# A nanobody against a Fibrobacter beta helix

The target is the right-handed beta helix region of a protein from an unclassified Fibrobacter.

Target sequence: MRSKNYENQIFTEKVEVLEGTSTFENCIFEKGVYIKGDNKRHFLVGGVVRANFLSCIFRSKGDEPCVALWTRAQGEFVGCKMSSDDFVPVRIDTGAHGVFRDCSIDYPAKRCGVAIMVAASGDFGNCRFCRFGEDSAEVEPVYFDAHDKEKTRFENCSFCKK

Starting nanobody, numbered sequentially along its chain: QVKLQESGGGLVQPGESLTLSCAVSVRLSSIYSMGWYRQAPGKQREMVASITRSGSTDYLDSVKGRFTVSRDNTKNTVKLQMNSLKPEDTAIYYCNALRDTRGKSKYYWGQGTQVTVSS

All structures here are predictions, and every verdict on binding is computed from their interfaces, not measured.

## The binder's CDR3 and CDR1

What does p.Asp100Gln do in CDR3? The starting nanobody has no reliable pose, so Asp100 has no known partners. The design underperforms in silico. Its placement is equally uncertain, leaving no contacts to explain why.

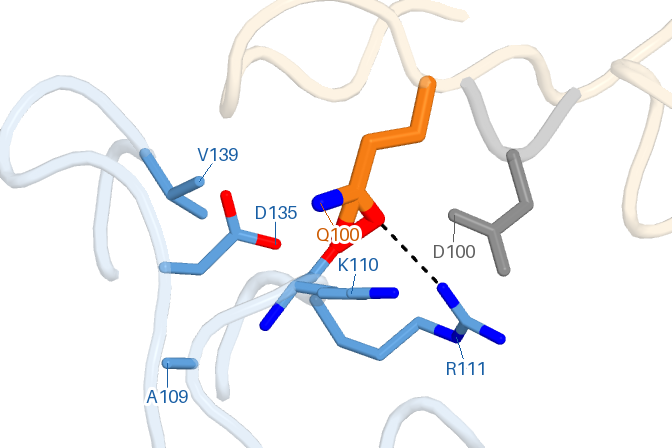
The p.Asp100Gln site near target Lys110, Arg111 and Asp135, with the old side chain gray, the new one orange and target residues blue. These views use one predicted model apiece and draw its polar contacts as dashes; a bond that most other predictions lack is treated as absent in the text.

How do p.Ser33Thr, p.Asn96Tyr, p.Gly103Ser and p.Ser105Thr fare together? None of the original residues has dependable contacts. Predicted affinity decreases, and the start remains the working design. The pose is still unresolved, and no single mutation can be blamed.

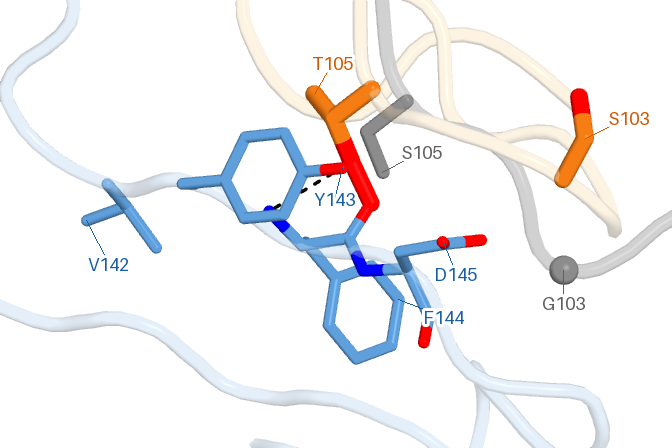
Mutations p.Ser105Thr and p.Gly103Ser near target Tyr143, Phe144 and Asp145, with the old binder laid onto the new pose.

What about p.Ser33Leu alone, at the same unplaced CDR1 serine? This outperforms the start in silico and becomes the working design. A credible pose emerges, with Leu33 resting against target Phe87 and Arg91. Leucine probably supplies the nonpolar bulk to cover an aromatic ring and the hydrocarbon stretch of an arginine.

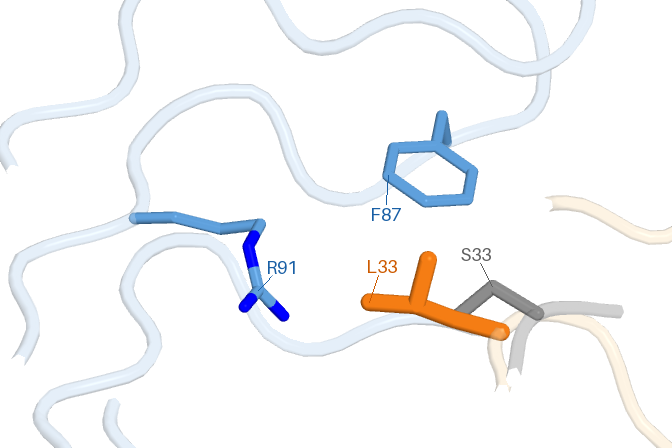
Mutation p.Ser33Leu with target Phe87 and Arg91.

## CDR2 and the loops beside it

What happens with p.Asp58Trp in CDR2? Asp58 forms salt bridges with target Lys14 and Lys36 and lies against Tyr34 and Trp70, close to the like-charged Glu16. The mutation is predicted to destabilize the complex severely, and no trustworthy pose remains. Tryptophan cannot pair with the lysines, and its bulk may crowd the site.

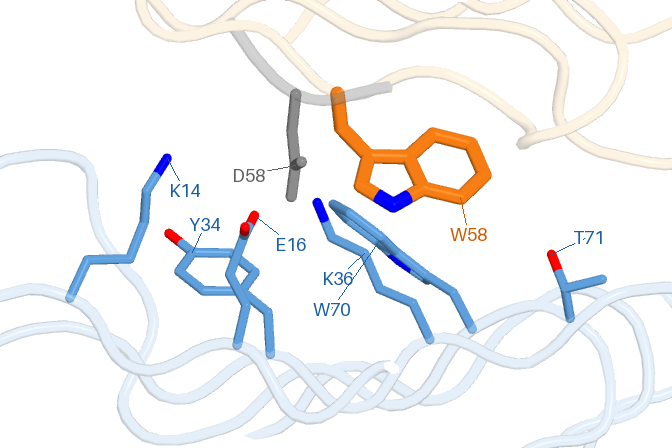
Mutation p.Asp58Trp among target Lys14, Glu16, Tyr34, Lys36 and Trp70.

What comes of combining p.Tyr32Lys, p.Ser56Arg, p.Thr57Asn and p.Tyr59Phe? Tyr32 leans on target Arg111, Ser56 has no steady partner, Thr57 grazes Lys14, and the backbone of Tyr59 hydrogen-bonds to Lys36. Predicted affinity is essentially unchanged, and the set is not kept.

Lys32 gains salt bridges to target Asp63 and Asp86 but sits near the positive Arg111, while Arg56 pairs with Glu64. Phe59 loses the backbone bond, and binder Lys64 loses its bridge to target Glu16. Gains and losses may cancel.

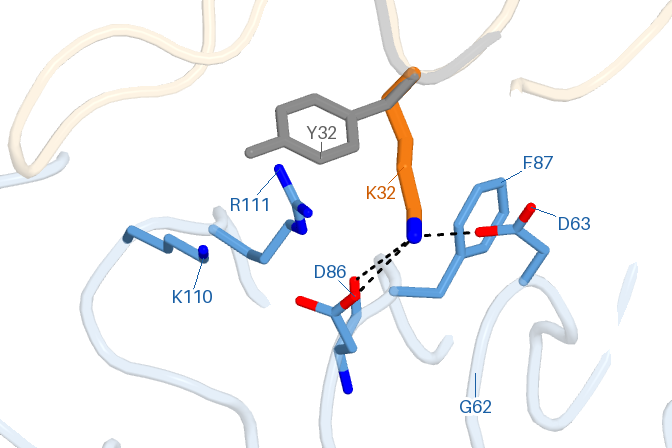
Mutation p.Tyr32Lys with target Asp63, Asp86, Phe87 and Arg111.

Does p.Gly103Lys matter in CDR3? Gly103 only brushes target Ala109, Lys110 and the stretch from Ala137 to Val139. The design performs about the same in silico and is set aside. Lys103 rests on Ala137 without forming a salt bridge, so its charge seems to add little.

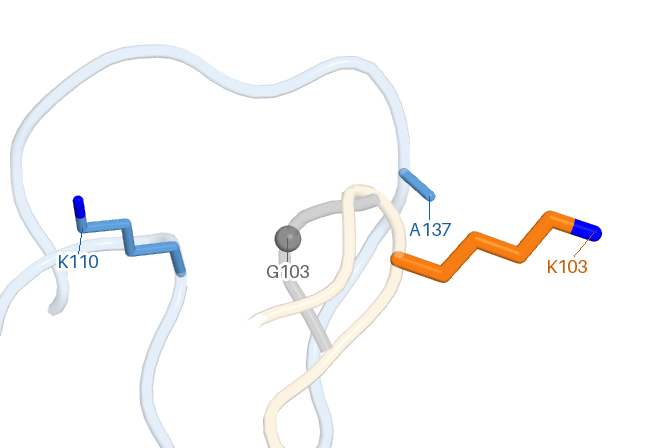
Mutation p.Gly103Lys with target Lys110 and Ala137.

How does p.Leu33Thr affect the residue covering target Phe87 and Arg91? It is predicted to weaken binding, so leucine stays. The pose becomes uncertain again, suggesting that threonine, like serine, is too short and polar for this patch.

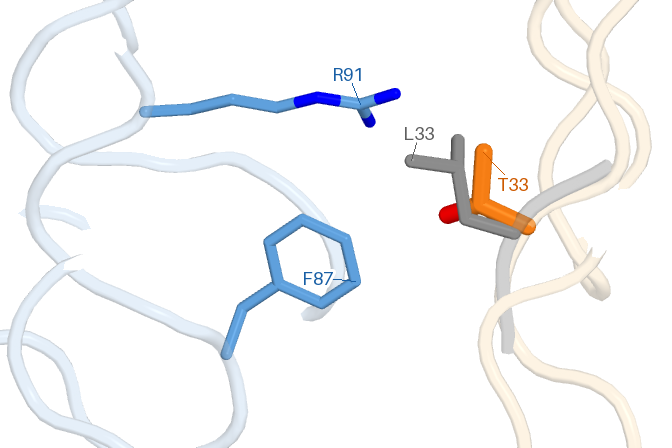
Mutation p.Leu33Thr with target Phe87 and Arg91.

What follows from p.Tyr59Arg, where the tyrosine holds target Lys36 through its backbone? Predicted affinity increases, and this becomes the working design. Arg59 keeps that bond and adds no side-chain contact. Next door, binder Leu60 moves from target Thr71 onto Asp38 and Trp70, and the backbone of binder Asp61 bonds to Asp38, though some polar contacts elsewhere disappear. The benefit may be indirect, through reseating this segment.

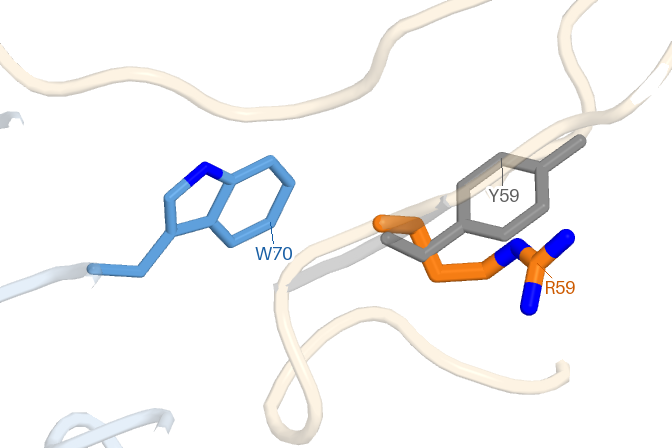
Mutation p.Tyr59Arg beside target Trp70.

What is the joint effect of p.Tyr32Met, p.Asp58Glu, p.Leu98Ala and p.Ser105Thr? Tyr32 now hydrogen-bonds to target Lys110 and touches Arg111, while Asp58 bridges Lys14 and Lys36 beside Trp70. Leu98 skims Phe87, and Ser105 bonds to Arg111 and the Lys110 backbone. The combination is predicted to strengthen binding greatly, and all four mutations enter the working design.

Met32 nestles against target Phe87, Val88 and Arg111. Glu58 keeps the salt bridges and adds packing against Lys14 and Tyr34. Thr105 retains serine's bonds and gains a backbone-to-backbone link with Lys110, while Ala98 makes no lasting contact. Closer packing with charge pairing preserved is a plausible explanation, but the credit cannot be divided among the mutations.

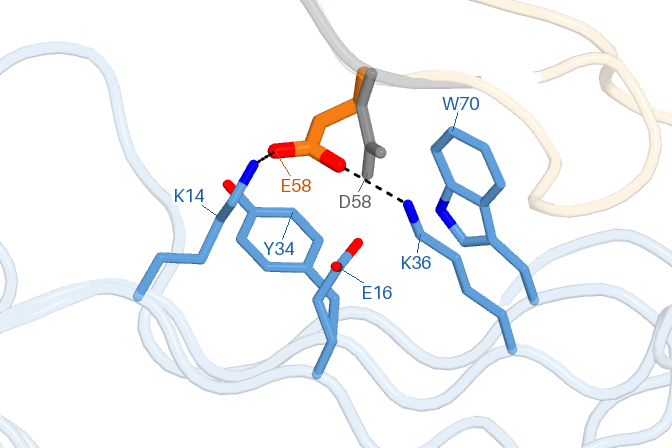
Mutation p.Asp58Glu among target Lys14, Glu16, Tyr34, Lys36 and Trp70.

How does p.Ser54Arg play out in CDR2? Ser54 hydrogen-bonds to target Asp63 through both side chain and backbone. Predicted affinity holds roughly level, and serine is retained. Arg54 gives up those bonds, lies against Asp63 and forms a salt bridge with Asp86, while binder Ser56 picks up a bond to Asp63. It looks like an even trade.

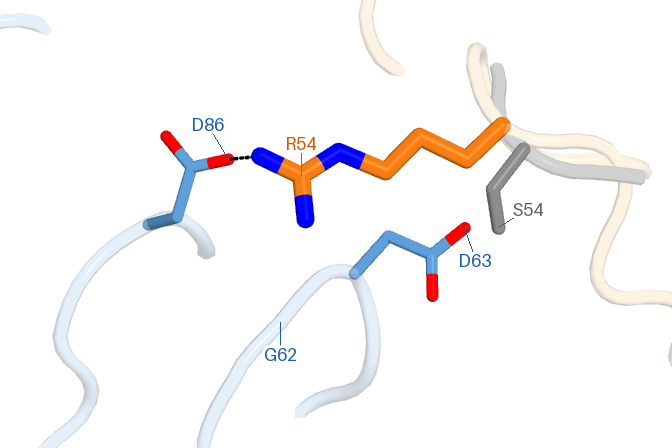
Mutation p.Ser54Arg with target Gly62, Asp63 and Asp86.

## Around the target's Tyr143 and Lys36

What does p.Tyr107Lys change in CDR3, where the tyrosine ring lies on target Met117 and Tyr143? The design underperforms by a wide margin in silico. Lys107 still reaches both residues but brings a positive charge close to target Arg91, and binder Leu33 slips off Phe87. Repulsion and the loss of a broad aromatic surface probably both contribute.

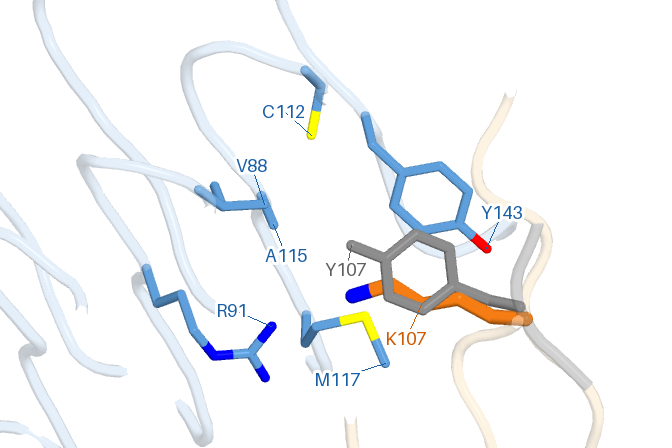
Mutation p.Tyr107Lys with target Arg91, Met117 and Tyr143.

How does the complex respond to p.Glu58Tyr? Glu58 pairs with target Lys14 and Lys36 and touches Tyr34 and Trp70. Predicted affinity decreases sharply, and the model no longer places the binder reliably. As with tryptophan, an aromatic ring seems no substitute for an acid between these lysines.

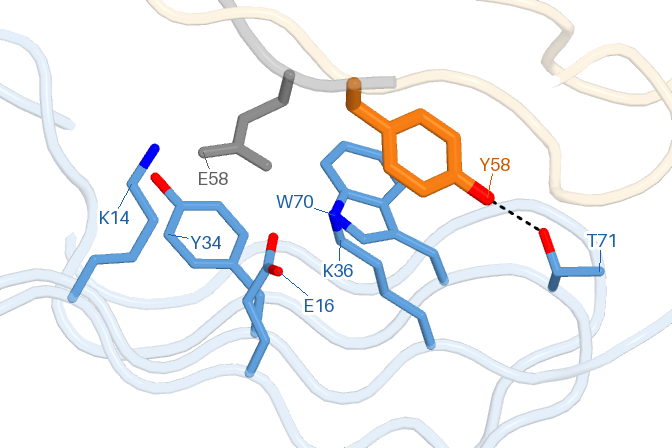
Mutation p.Glu58Tyr among target Lys14, Tyr34, Lys36 and Trp70.

What if p.Leu33Glu, p.Glu58Trp, p.Gly103Asn and p.Lys104Tyr arrive together? Leu33 covers target Phe87 and Arg91, Glu58 bridges the lysines, and Gly103 and Lys104 lightly touch Lys110 and Val139. The set is predicted to weaken binding drastically, leaving no dependable pose. Earlier single mutations make positions 33 and 58 the likely causes, though neither is isolated here.

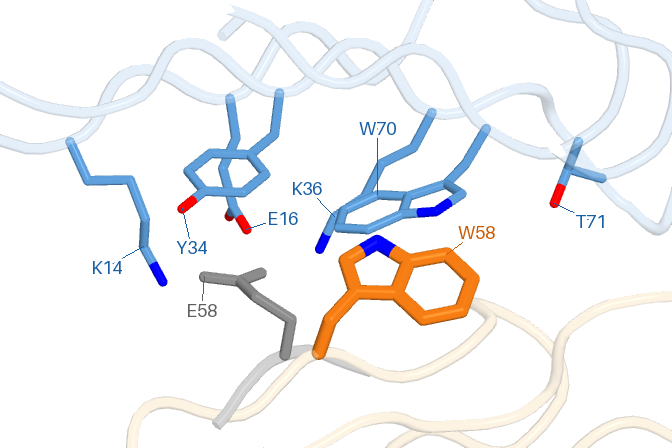
Mutation p.Glu58Trp among target Lys14, Tyr34, Lys36 and Trp70.

Where does p.Tyr107Arg lead, again replacing the ring on target Met117 and Tyr143? It is predicted to destabilize the complex, though less than lysine. Arg107 keeps both contacts but also sits near target Arg91, and binder Leu33 loses Phe87 and Arg91. Arginine's flat end may partly mimic the ring while carrying the same unfavorable charge.

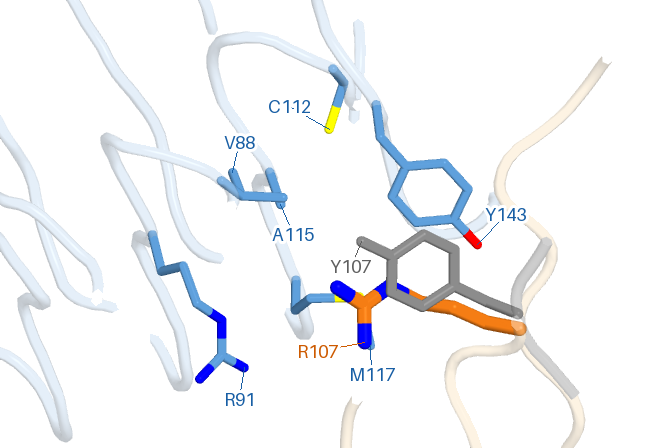
Mutation p.Tyr107Arg with target Arg91, Met117 and Tyr143.

What results from p.Met32Trp, p.Ser50Gly, p.Asp100Gln and p.Tyr107Arg? Met32 contacts target Phe87, Val88 and Arg111, and Ser50 grazes Trp70. Asp100 forms a salt bridge with Arg111, and Tyr107 lies on Met117 and Tyr143. Predicted affinity decreases steeply, and the pose is unresolved. Arg107 is already unfavorable alone, and removing Asp100's charge or enlarging residue 32 may add to the cost.

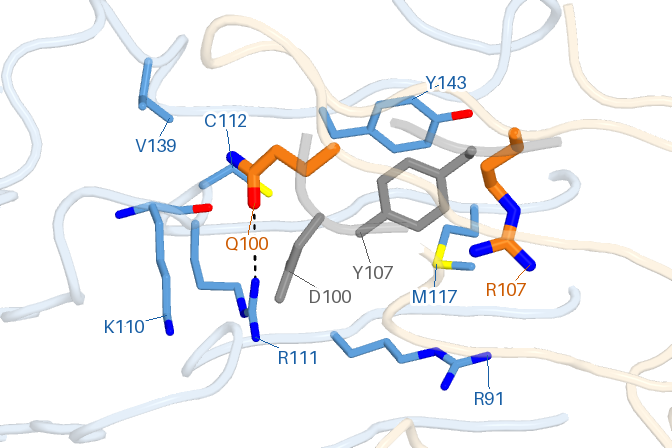
Mutations p.Tyr107Arg and p.Asp100Gln near target Arg91, Arg111, Met117 and Tyr143.

## The whole interface

The best design carries p.Tyr32Met, p.Ser33Leu, p.Asp58Glu, p.Tyr59Arg, p.Leu98Ala and p.Ser105Thr. It far outperforms the start in silico, with moderate confidence in its modelled interface.

Final sequence: QVKLQESGGGLVQPGESLTLSCAVSVRLSSIMLMGWYRQAPGKQREMVASITRSGSTERLDSVKGRFTVSRDNTKNTVKLQMNSLKPEDTAIYYCNAARDTRGKTKYYWGQGTQVTVSS

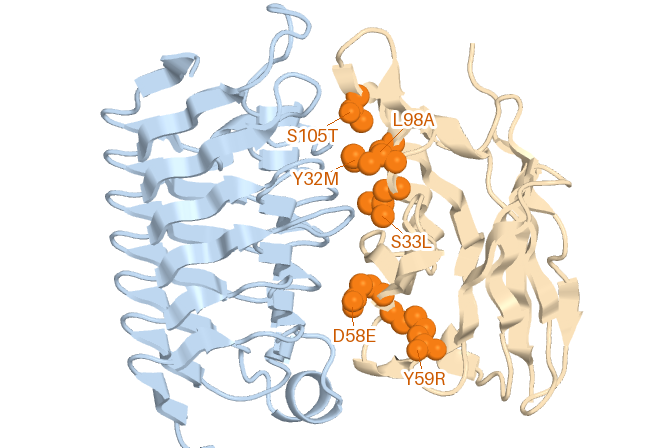
The final complex, with the target pale blue, the binder pale orange and side chains that differ from the start as orange spheres.

The predictions favor an acid at binder position 58, facing target Lys14 and Lys36, leucine at 33 against Phe87 and Arg91, and tyrosine at 107 on Met117 and Tyr143. Arginine is preferred at 59, apparently indirectly. Met32 and Thr105 fit around target Arg111, although their support comes only from a combined change, and Asp100 supplies a countercharge there.

The binder's framework also takes part in the model, with Tyr37 bonding to target Asp93, Trp109 to Asp145, and residues 60 to 62 gathering around Asp38. These positions are never mutated, so their preferences are unknown.

The predictions argue against aromatic rings at 58, small polar residues at 33 and positive charge at 107. Adding basic side chains at 54 or 103 brings no computed gain.